Fitting a nanobody to a Bacillus phage integrase domain

A surface that mixes oily and charged side chains poses a chemical problem: burying the first is rewarded, while stripping water from the second is costly unless they find partners. Such a surface, mostly helical, was the site on this target, a Bacillus protein containing a phage integrase N-terminal SAM-like domain. All structures and effects on binding here were computed from predicted interfaces, and none was measured.

Target sequence: MNFKTWLKNEGKREQTIQVYVRSVRQFMEWLQISHERNWNPDEISAKVIHEWIHHMQTIEKVAKPTINKRIASLKVYWSYLIEQCISQPKNGSFQS

Starting nanobody sequence: QVQLVESGGGLVQPGGSLRLSCAASRSVSTLPYVGWYRQAPGKERESVASHTLFRSPKYADSVKGRFTISRDNAKNTVYLQMNSLKPEDTAVYYCTTVILSLNRRSWGQGTQVTVSS

Predicted complex (target, then binder):
């Protein structure tokens, strides 16, 4: 299930869905340019998030409410990735 | 792969406390998700507590207010503090995490908690 469909199933309105999807894309684009590495969800840390906040504040001059919304969007995306991982049958707890 | 080893289980009287530990083979500060599940005899494994990085912990209703999940980066360990234990808390407790890039979940082998007078 892709992220946009998952957000609809979570009851999010279309306008909110567009903000989440755009914010995640902006983070991935920044990460690739600024850190010269492929997207790896296991390597995202508080340090990386703080670096992105700093970049948005000082280079892009993004207003704080918009920064907060972008960060909230990342937290939601992280929950989506975890849920997709946990819900797959091959990742079930019942291999014993 | 992430290896998980639980410890700290045992026999305790009702109203007592235990702290379970889960030692991880990777830094717990970077694990995107850690969780505690339990399985009582004849029952399905159920979620007890979980913590997603950058979010508040979540708890099953049956343990809310009594159990606390935490991470100790210095000891590279995930804890489950269990207070006001009841006989219904008797189960094998399992620690779990995920590896998002591999789309895999890891489980420990479990530690027994028995609450009996």
């Amino acid at each position: 299930m892709n992220f946009k469909t998952w957000l609809k199933n979570e009851g999010k309105r279309e306008q909110t869905i567009q903000v989440y999807v755009r914010s995640v894309r902006q983070f991935m684009e920044w990460l690739q340019i600024s850190h010269e590495r492929n997207w790896n969800p296991d390597e995202i840390s508080a340090k990386v998030i703080h670096e992105w906040i700093h970049h948005m504040q000082t280079i892009e001059k993004v207003a704080k409410p918009t920064i907060n919304k972008r960060i909230a969007s990342l937290k939601v995306y992280w929950s989506y990735l975890i849920e997709q991982c946990i819900s797959q049958p091959k990742n079930g707890s019942f291999q014993s | 792969q992430v290896q998980l080893v639980e410890s700290g289980g045992g026999l305790v009287q009702p109203g007592g406390s235990l702290r379970l530990s889960c030692a991880a083979s990777r830094s717990v500060s970077t694990l995107p998700y850690v969780g505690w599940y339990r399985q009582a005899p004849g029952k399905e494994r159920e979620s007890v507590a979980s913590h997603t990085l950058f979010r508040s912990p979540k708890y099953a209703d049956s343990v809310k207010g009594r159990f606390t999940i935490s991470r100790d980066n210095a000891k590279n360990t995930v804890y489950l503090q269990m207070n006001s234990l009841k006989p219904e808390d008797t189960a094998v407790y399992y620690c779990t995490t995920v590896i998002l890039s591999l789309n895999r979940r890891s489980w420990g082998q479990g530690t027994q908690v028995t609450v009996s007078s």

Numbering runs sequentially along each chain, without an antibody scheme. Substitutions are always in the binder, and the target's residues are labelled as such. Among the binding loops, CDR1 initially met target W78, I82 and I86, CDR2 met target A46, K75 and I82, and CDR3 reached from target P41 to Q88. Each variant was built from and compared with the incumbent, the best design so far.

V98E replaced a CDR3 valine that rested against target C85. The predicted call was greatly reduced binding. The complex could no longer be placed reliably, probably because a carboxylate is expensive to bury in a nonpolar contact.

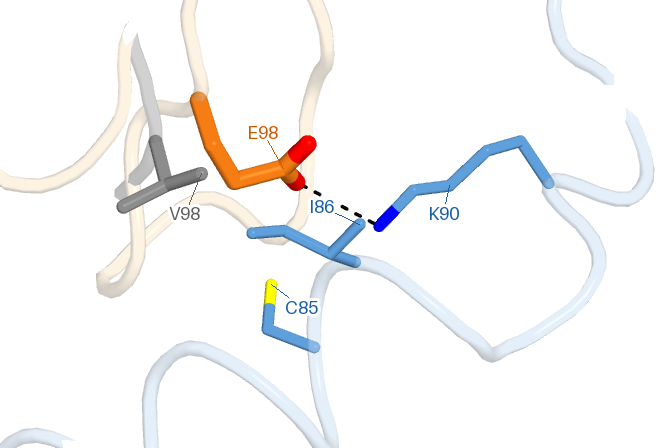
V98E near target C85, I86 and K90, with the old side chain gray, the new one orange and target residues blue. Dashes in these pictures mark polar contacts in a single prediction; only those that persist from model to model count as bonds in the text.

Y33L, S101Q and R105K came together. In CDR1, Y33 had covered target I82 and I86, while in CDR3, S101 hydrogen-bonded to target D42 and R105 lay against target I86. With these in place, predicted binding fell. L33 reached only target I82, and Q101 kept the backbone bond to target D42 but traded the other for one to target N40. K105 retained its contact, so the losses at 33 and 101 were the likelier causes.

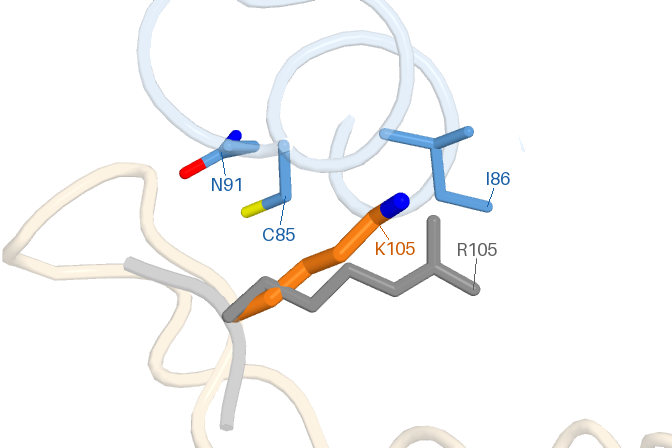
R105K beside target C85, I86 and N91.

T52R, L53F and F54M changed CDR2, alongside L100I in CDR3. T52 had touched target I82, L53 had no steady partner, F54 met target A46 and K75, and L100 met target P41, W78, L81 and I82. The computation gave much tighter binding, and this variant became the incumbent. F53 spread across target I44, S45, A46, I49 and W78, while M54 reached target I49, L74, K75 and W78. R52 added a salt bridge to target E83, and I100 kept target P41 and L81. Broader hydrophobic burial by CDR2 was a plausible explanation, though no single substitution could be credited.

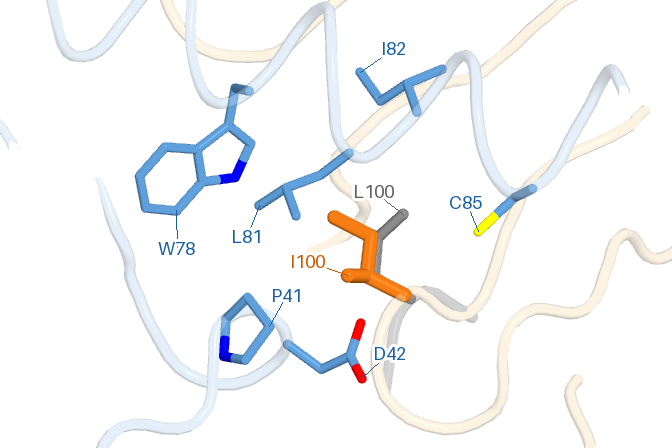
L100I among target P41, D42, W78, L81, I82 and C85.

R55S shortened a CDR2 arginine that leaned on target K75 and hydrogen-bonded to its backbone. The best guess from the prediction was essentially unchanged binding, and the incumbent stayed. S55 made no steady contact, suggesting that the arginine's interactions had been worth little, as is common where water competes for hydrogen bonds.

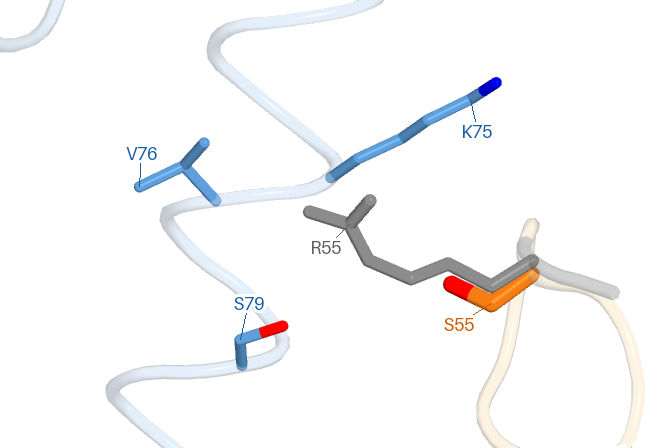
R55S near target K75, V76 and S79.

I99V, I100R and N103H altered CDR3. I99 had grazed target D42 and C85, I100 sat against target P41 and L81, and N103 touched target Q88 and bonded through its backbone to target N91. When they were introduced, the computed verdict was severe impairment, with no dependable binding geometry. A charge in the oily surroundings of position 100 was the leading suspect.

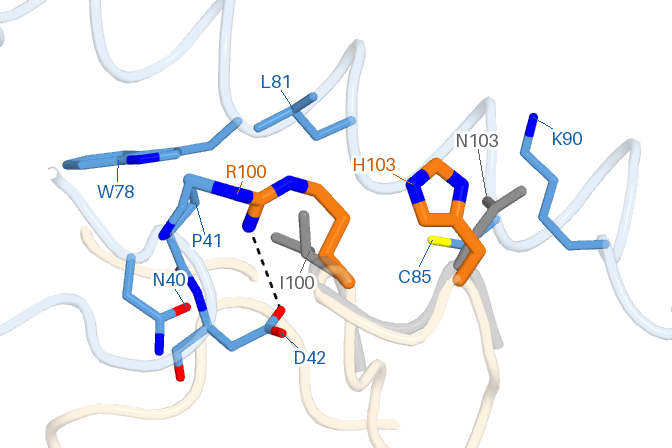
I100R and N103H with target P41, D42, W78, L81, C85 and K90.

R104V replaced a CDR3 arginine that only brushed target C85 and N91. The predicted call was no real effect on binding, so it was not kept. Valine brushed the same two residues, and this position apparently needed neither length nor charge.

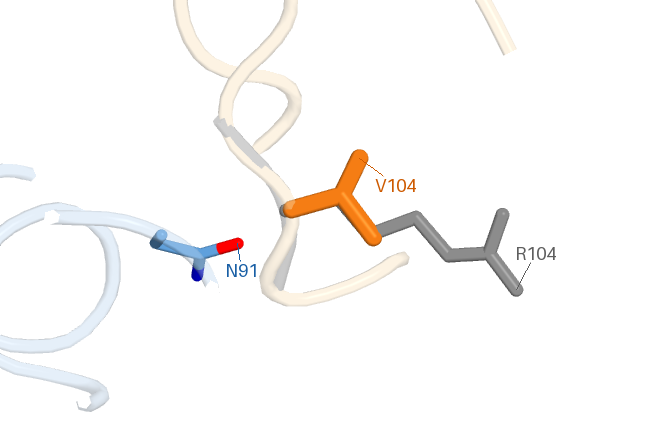
R104V near target N91.

P32H in CDR1 accompanied I99P, S101P and R104T. P32 had rested on target I82, S101 bonded twice to target D42, and I99 and R104 made only glancing contacts. With all four in place, predicted binding fell steeply, and no trustworthy pose emerged. Proline lacks a backbone NH and restricts the chain, so two of them may have distorted the stretch of CDR3 that held target D42.

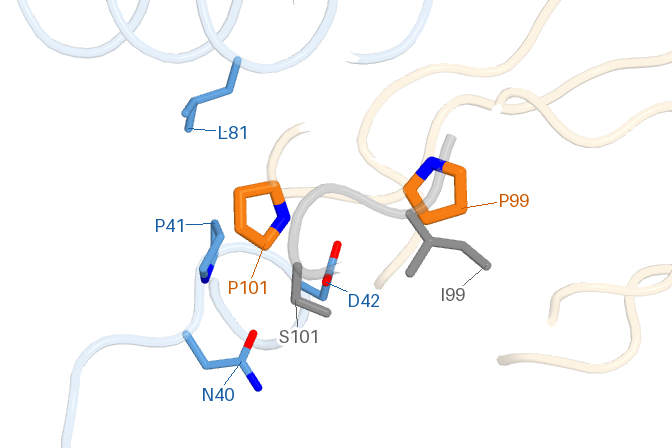
S101P and I99P laid onto the earlier design's pose, near target N40, P41, D42 and L81.

R52L, F53L, M54F and I100L removed the arginine paired with target E83 and restored the starting residues at the other three positions. F53 and M54 had shared target I49 and W78, and I100 had met target P41 and L81. Computed binding was much weaker. L53 lost steady contact, F54 held only target K75, and L52 lacked the salt bridge. L100 touched more residues than isoleucine had, so the fault probably lay in CDR2.

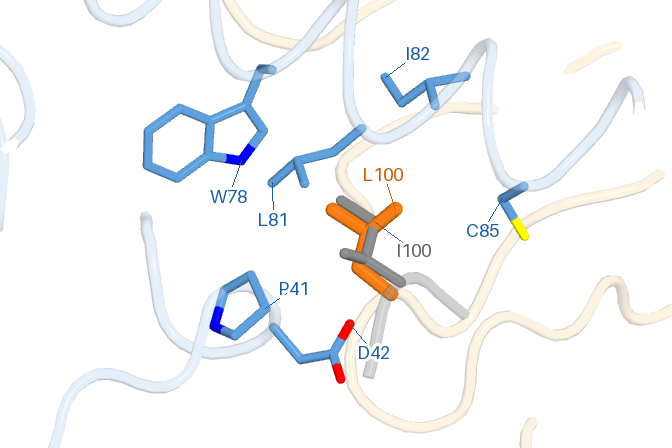
I100L among target P41, D42, W78, L81, I82 and C85.

R52F, N103G and R105L replaced residues that had touched, respectively, target I82 and E83, target Q88 and N91, and target I86 and N91. The prediction suggested weakened binding. F52 lay against target S79 and I82, G103 made only faint contacts, and L105 lost target I86. Binder F53 also slipped off target I44, so the bulky ring at 52 may have disturbed its neighbour.

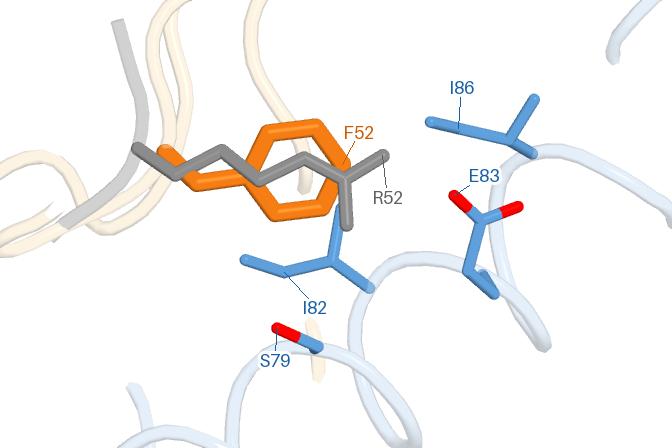
R52F beside target S79, I82, E83 and I86.

R26K and Y33V in CDR1 were combined with I99V and S101G. R26 and S101 had both hydrogen-bonded to target D42, Y33 spanned target I82 and I86, and I99 was marginal. The computed verdict on this set was heavy impairment. K26 and V99 behaved like their predecessors, but V33 lost target I86 and G101 kept only its backbone bond. Losing the ring and the serine hydroxyl probably mattered, although their costs could not be separated.

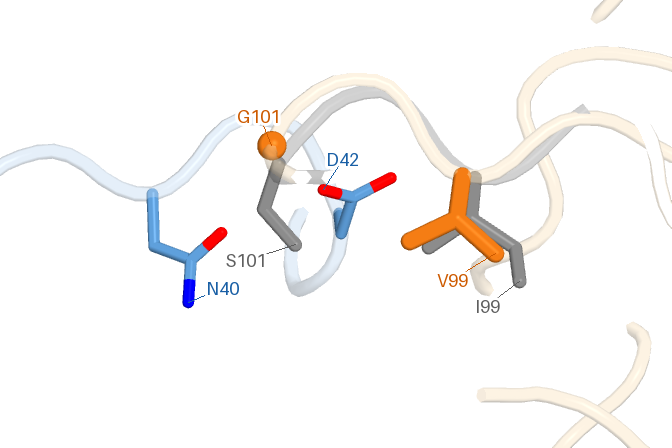
S101G and I99V near target N40 and D42.

I100D changed only the isoleucine lying against target P41 and L81. The predicted call was sharply reduced binding, and the nanobody had no well-defined placement. This isolated position 100: aspartate likely failed because it put a charge into a hydrophobic patch, close to the like charge of target D42.

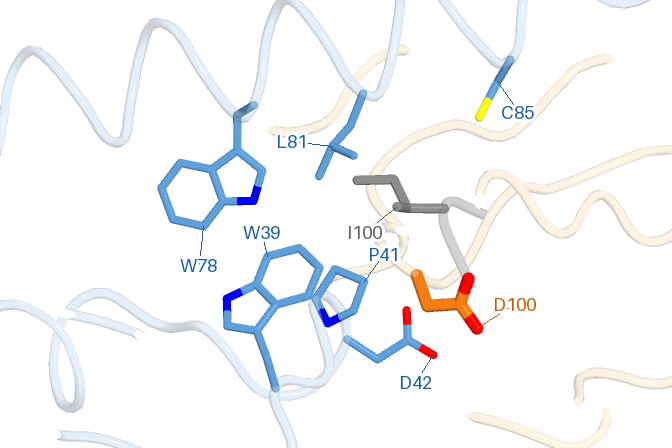
I100D among target W39, P41, D42, W78, L81 and C85.

Y33E came with N103V, R104K and R105G. Y33 and R105 had shared target I86, N103 touched target Q88, and all three CDR3 residues were near target N91. With these in place, modelled binding dropped a long way. E33 retained only target I82, V103 moved to target Q84, K104 met target N91, and G105 made little contact. Uncovering target I86 while setting a carboxylate against target I82 may explain the loss.

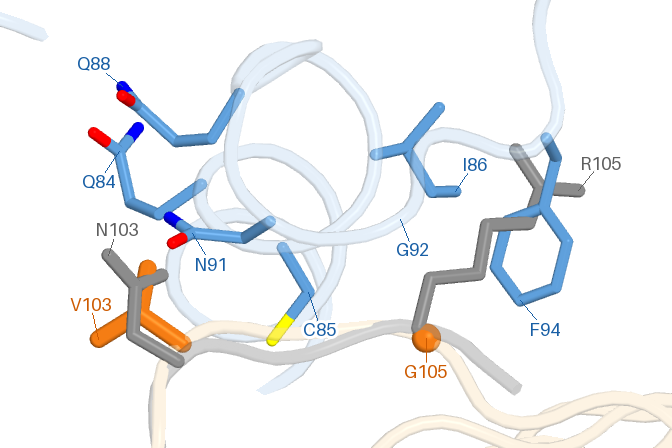
N103V and R105G near target Q84, C85, I86, Q88 and N91.

R55Q, I100V, R104L and R105K formed another variant. R55 had held target K75, I100 target P41 and L81, and R105 target I86 and N91, while R104 was peripheral. The computation returned far weaker binding. Q55 and V100 kept their contacts and even added some, but both K105 and the unchanged Y33 lost target I86. The contacts did not clearly explain so large a drop.

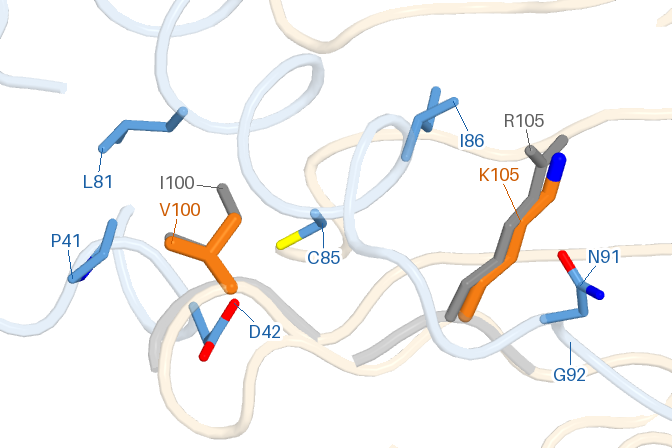
I100V and R105K with target P41, D42, L81, C85, I86 and N91.

M54V, I100F, N103L and R104T were made together. M54 had reached target I49, L74, K75 and W78, I100 met target P41 and L81, N103 touched target Q88, and R104 contributed little contact. The best guess from the model was greatly weakened binding. V54 kept only target K75, and L103 and T104 skimmed the surface. F100 gained neighbours, but binder P32 and Y33 each lost one. Valine was probably too short, and the ring may have crowded the interface.

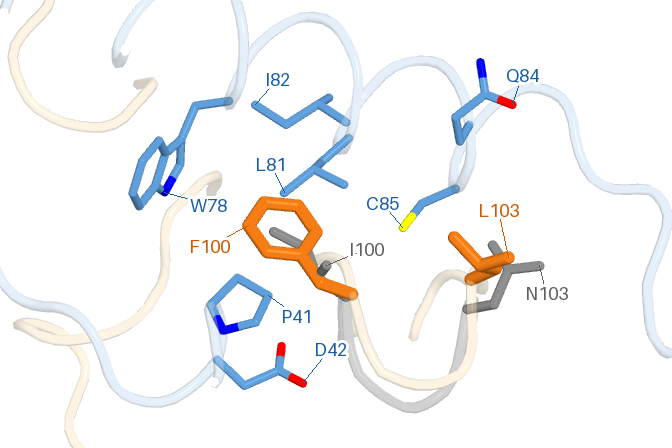
I100F and N103L with target P41, W78, L81, I82, Q84 and C85.

R52K, N103R and R105Q changed the residue bridging to target E83 and the two whose backbones bonded to target N91. Once they were introduced, the predicted verdict was improvement, making this the incumbent. K52 kept target I82 without the salt bridge, while R103 and Q105 touched the target only lightly. The contacts did not explain the gain, but the lost interactions were evidently dispensable in this combination.

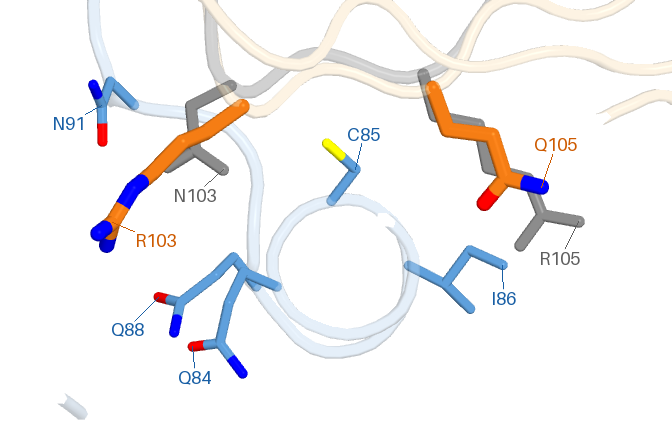
N103R and R105Q near target Q84, C85, I86, Q88 and N91.

F53S removed the ring that covered target I44, S45, A46, I49 and W78. The predicted call was reduced binding. S53 had no steady partner, and binder M54 lost target I49 and L74. The phenylalanine therefore seemed both to bury surface itself and to help seat the methionine.

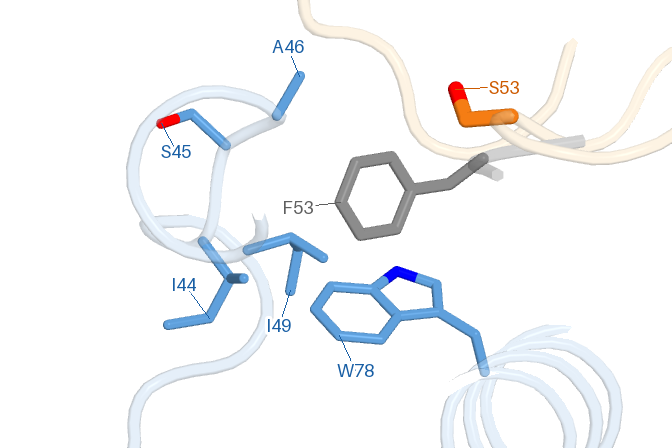
F53S facing target I44, S45, A46, I49 and W78.

T30I replaced a CDR1 threonine that grazed target D42 and S45. With it in place, predicted binding rose, and the variant became the incumbent. I30 itself made no steady contact, but binder S29 gained a hydrogen bond to the backbone of target D42, and binder L31 settled against target E43 and S45. The benefit was probably indirect, through a change in loop shape.

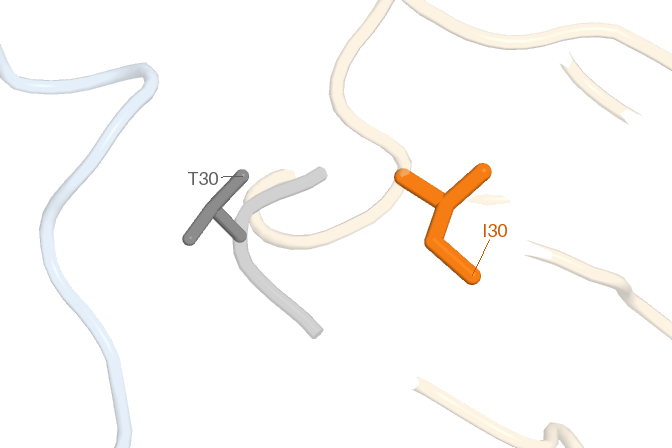
T30I, with the old binder laid onto the new pose and no target residue close enough to be drawn.

S29Y, R55D, I100N and R104F touched all three loops. S29 had bonded to target D42, R55 to target K75 and S79, I100 lay against target P41, L81 and C85, and R104 brushed target C85. Computed binding was far weaker, with no credible arrangement of the complex. Polar asparagine at 100 was a likely contributor, and tyrosine may not have fitted at 29.

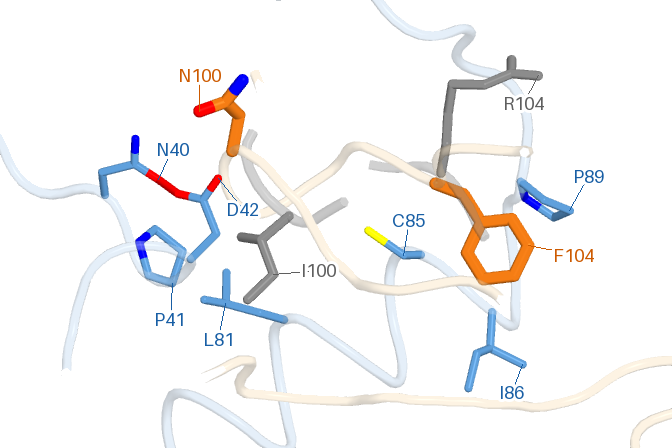
I100N and R104F with target P41, D42, L81, C85 and I86.

The best design overall carried T30I, T52K, L53F, F54M, L100I, N103R and R105Q. It was predicted to bind much better than the start, with a confidently modelled interface.

Final sequence: QVQLVESGGGLVQPGGSLRLSCAASRSVSILPYVGWYRQAPGKERESVASHKFMRSPKYADSVKGRFTISRDNAKNTVYLQMNSLKPEDTAVYYCTTVIISLRRQSWGQGTQVTVSS

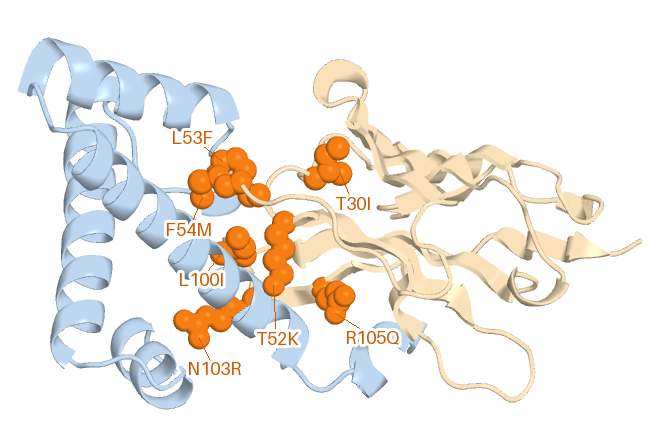
The final complex, with the target pale blue, the binder pale orange and side chains that differ from the start as orange spheres.

For this target, the predictions favored hydrophobic coverage in two places: an aromatic F53 with a long, flexible M54 around target I49 and W78, and nonpolar V98 and I100 along target P41, L81, I82 and C85. They also favored polar partners for target D42, supplied by S101, the backbone of residue 100, and S29, which I30 apparently helped to position. Y33 over target I82 and I86 and a long basic residue at 52 belonged to the preferred designs, though neither was tested alone. Positions 55 and 104 each tolerated a smaller, uncharged side chain. The predictions argued most directly against acidic residues at 98 or 100 and a small polar residue at 53. Less certainly, because other substitutions came with them, they disfavored other polar residues at 100, prolines at 99 and 101, and smaller side chains at 33 or 54.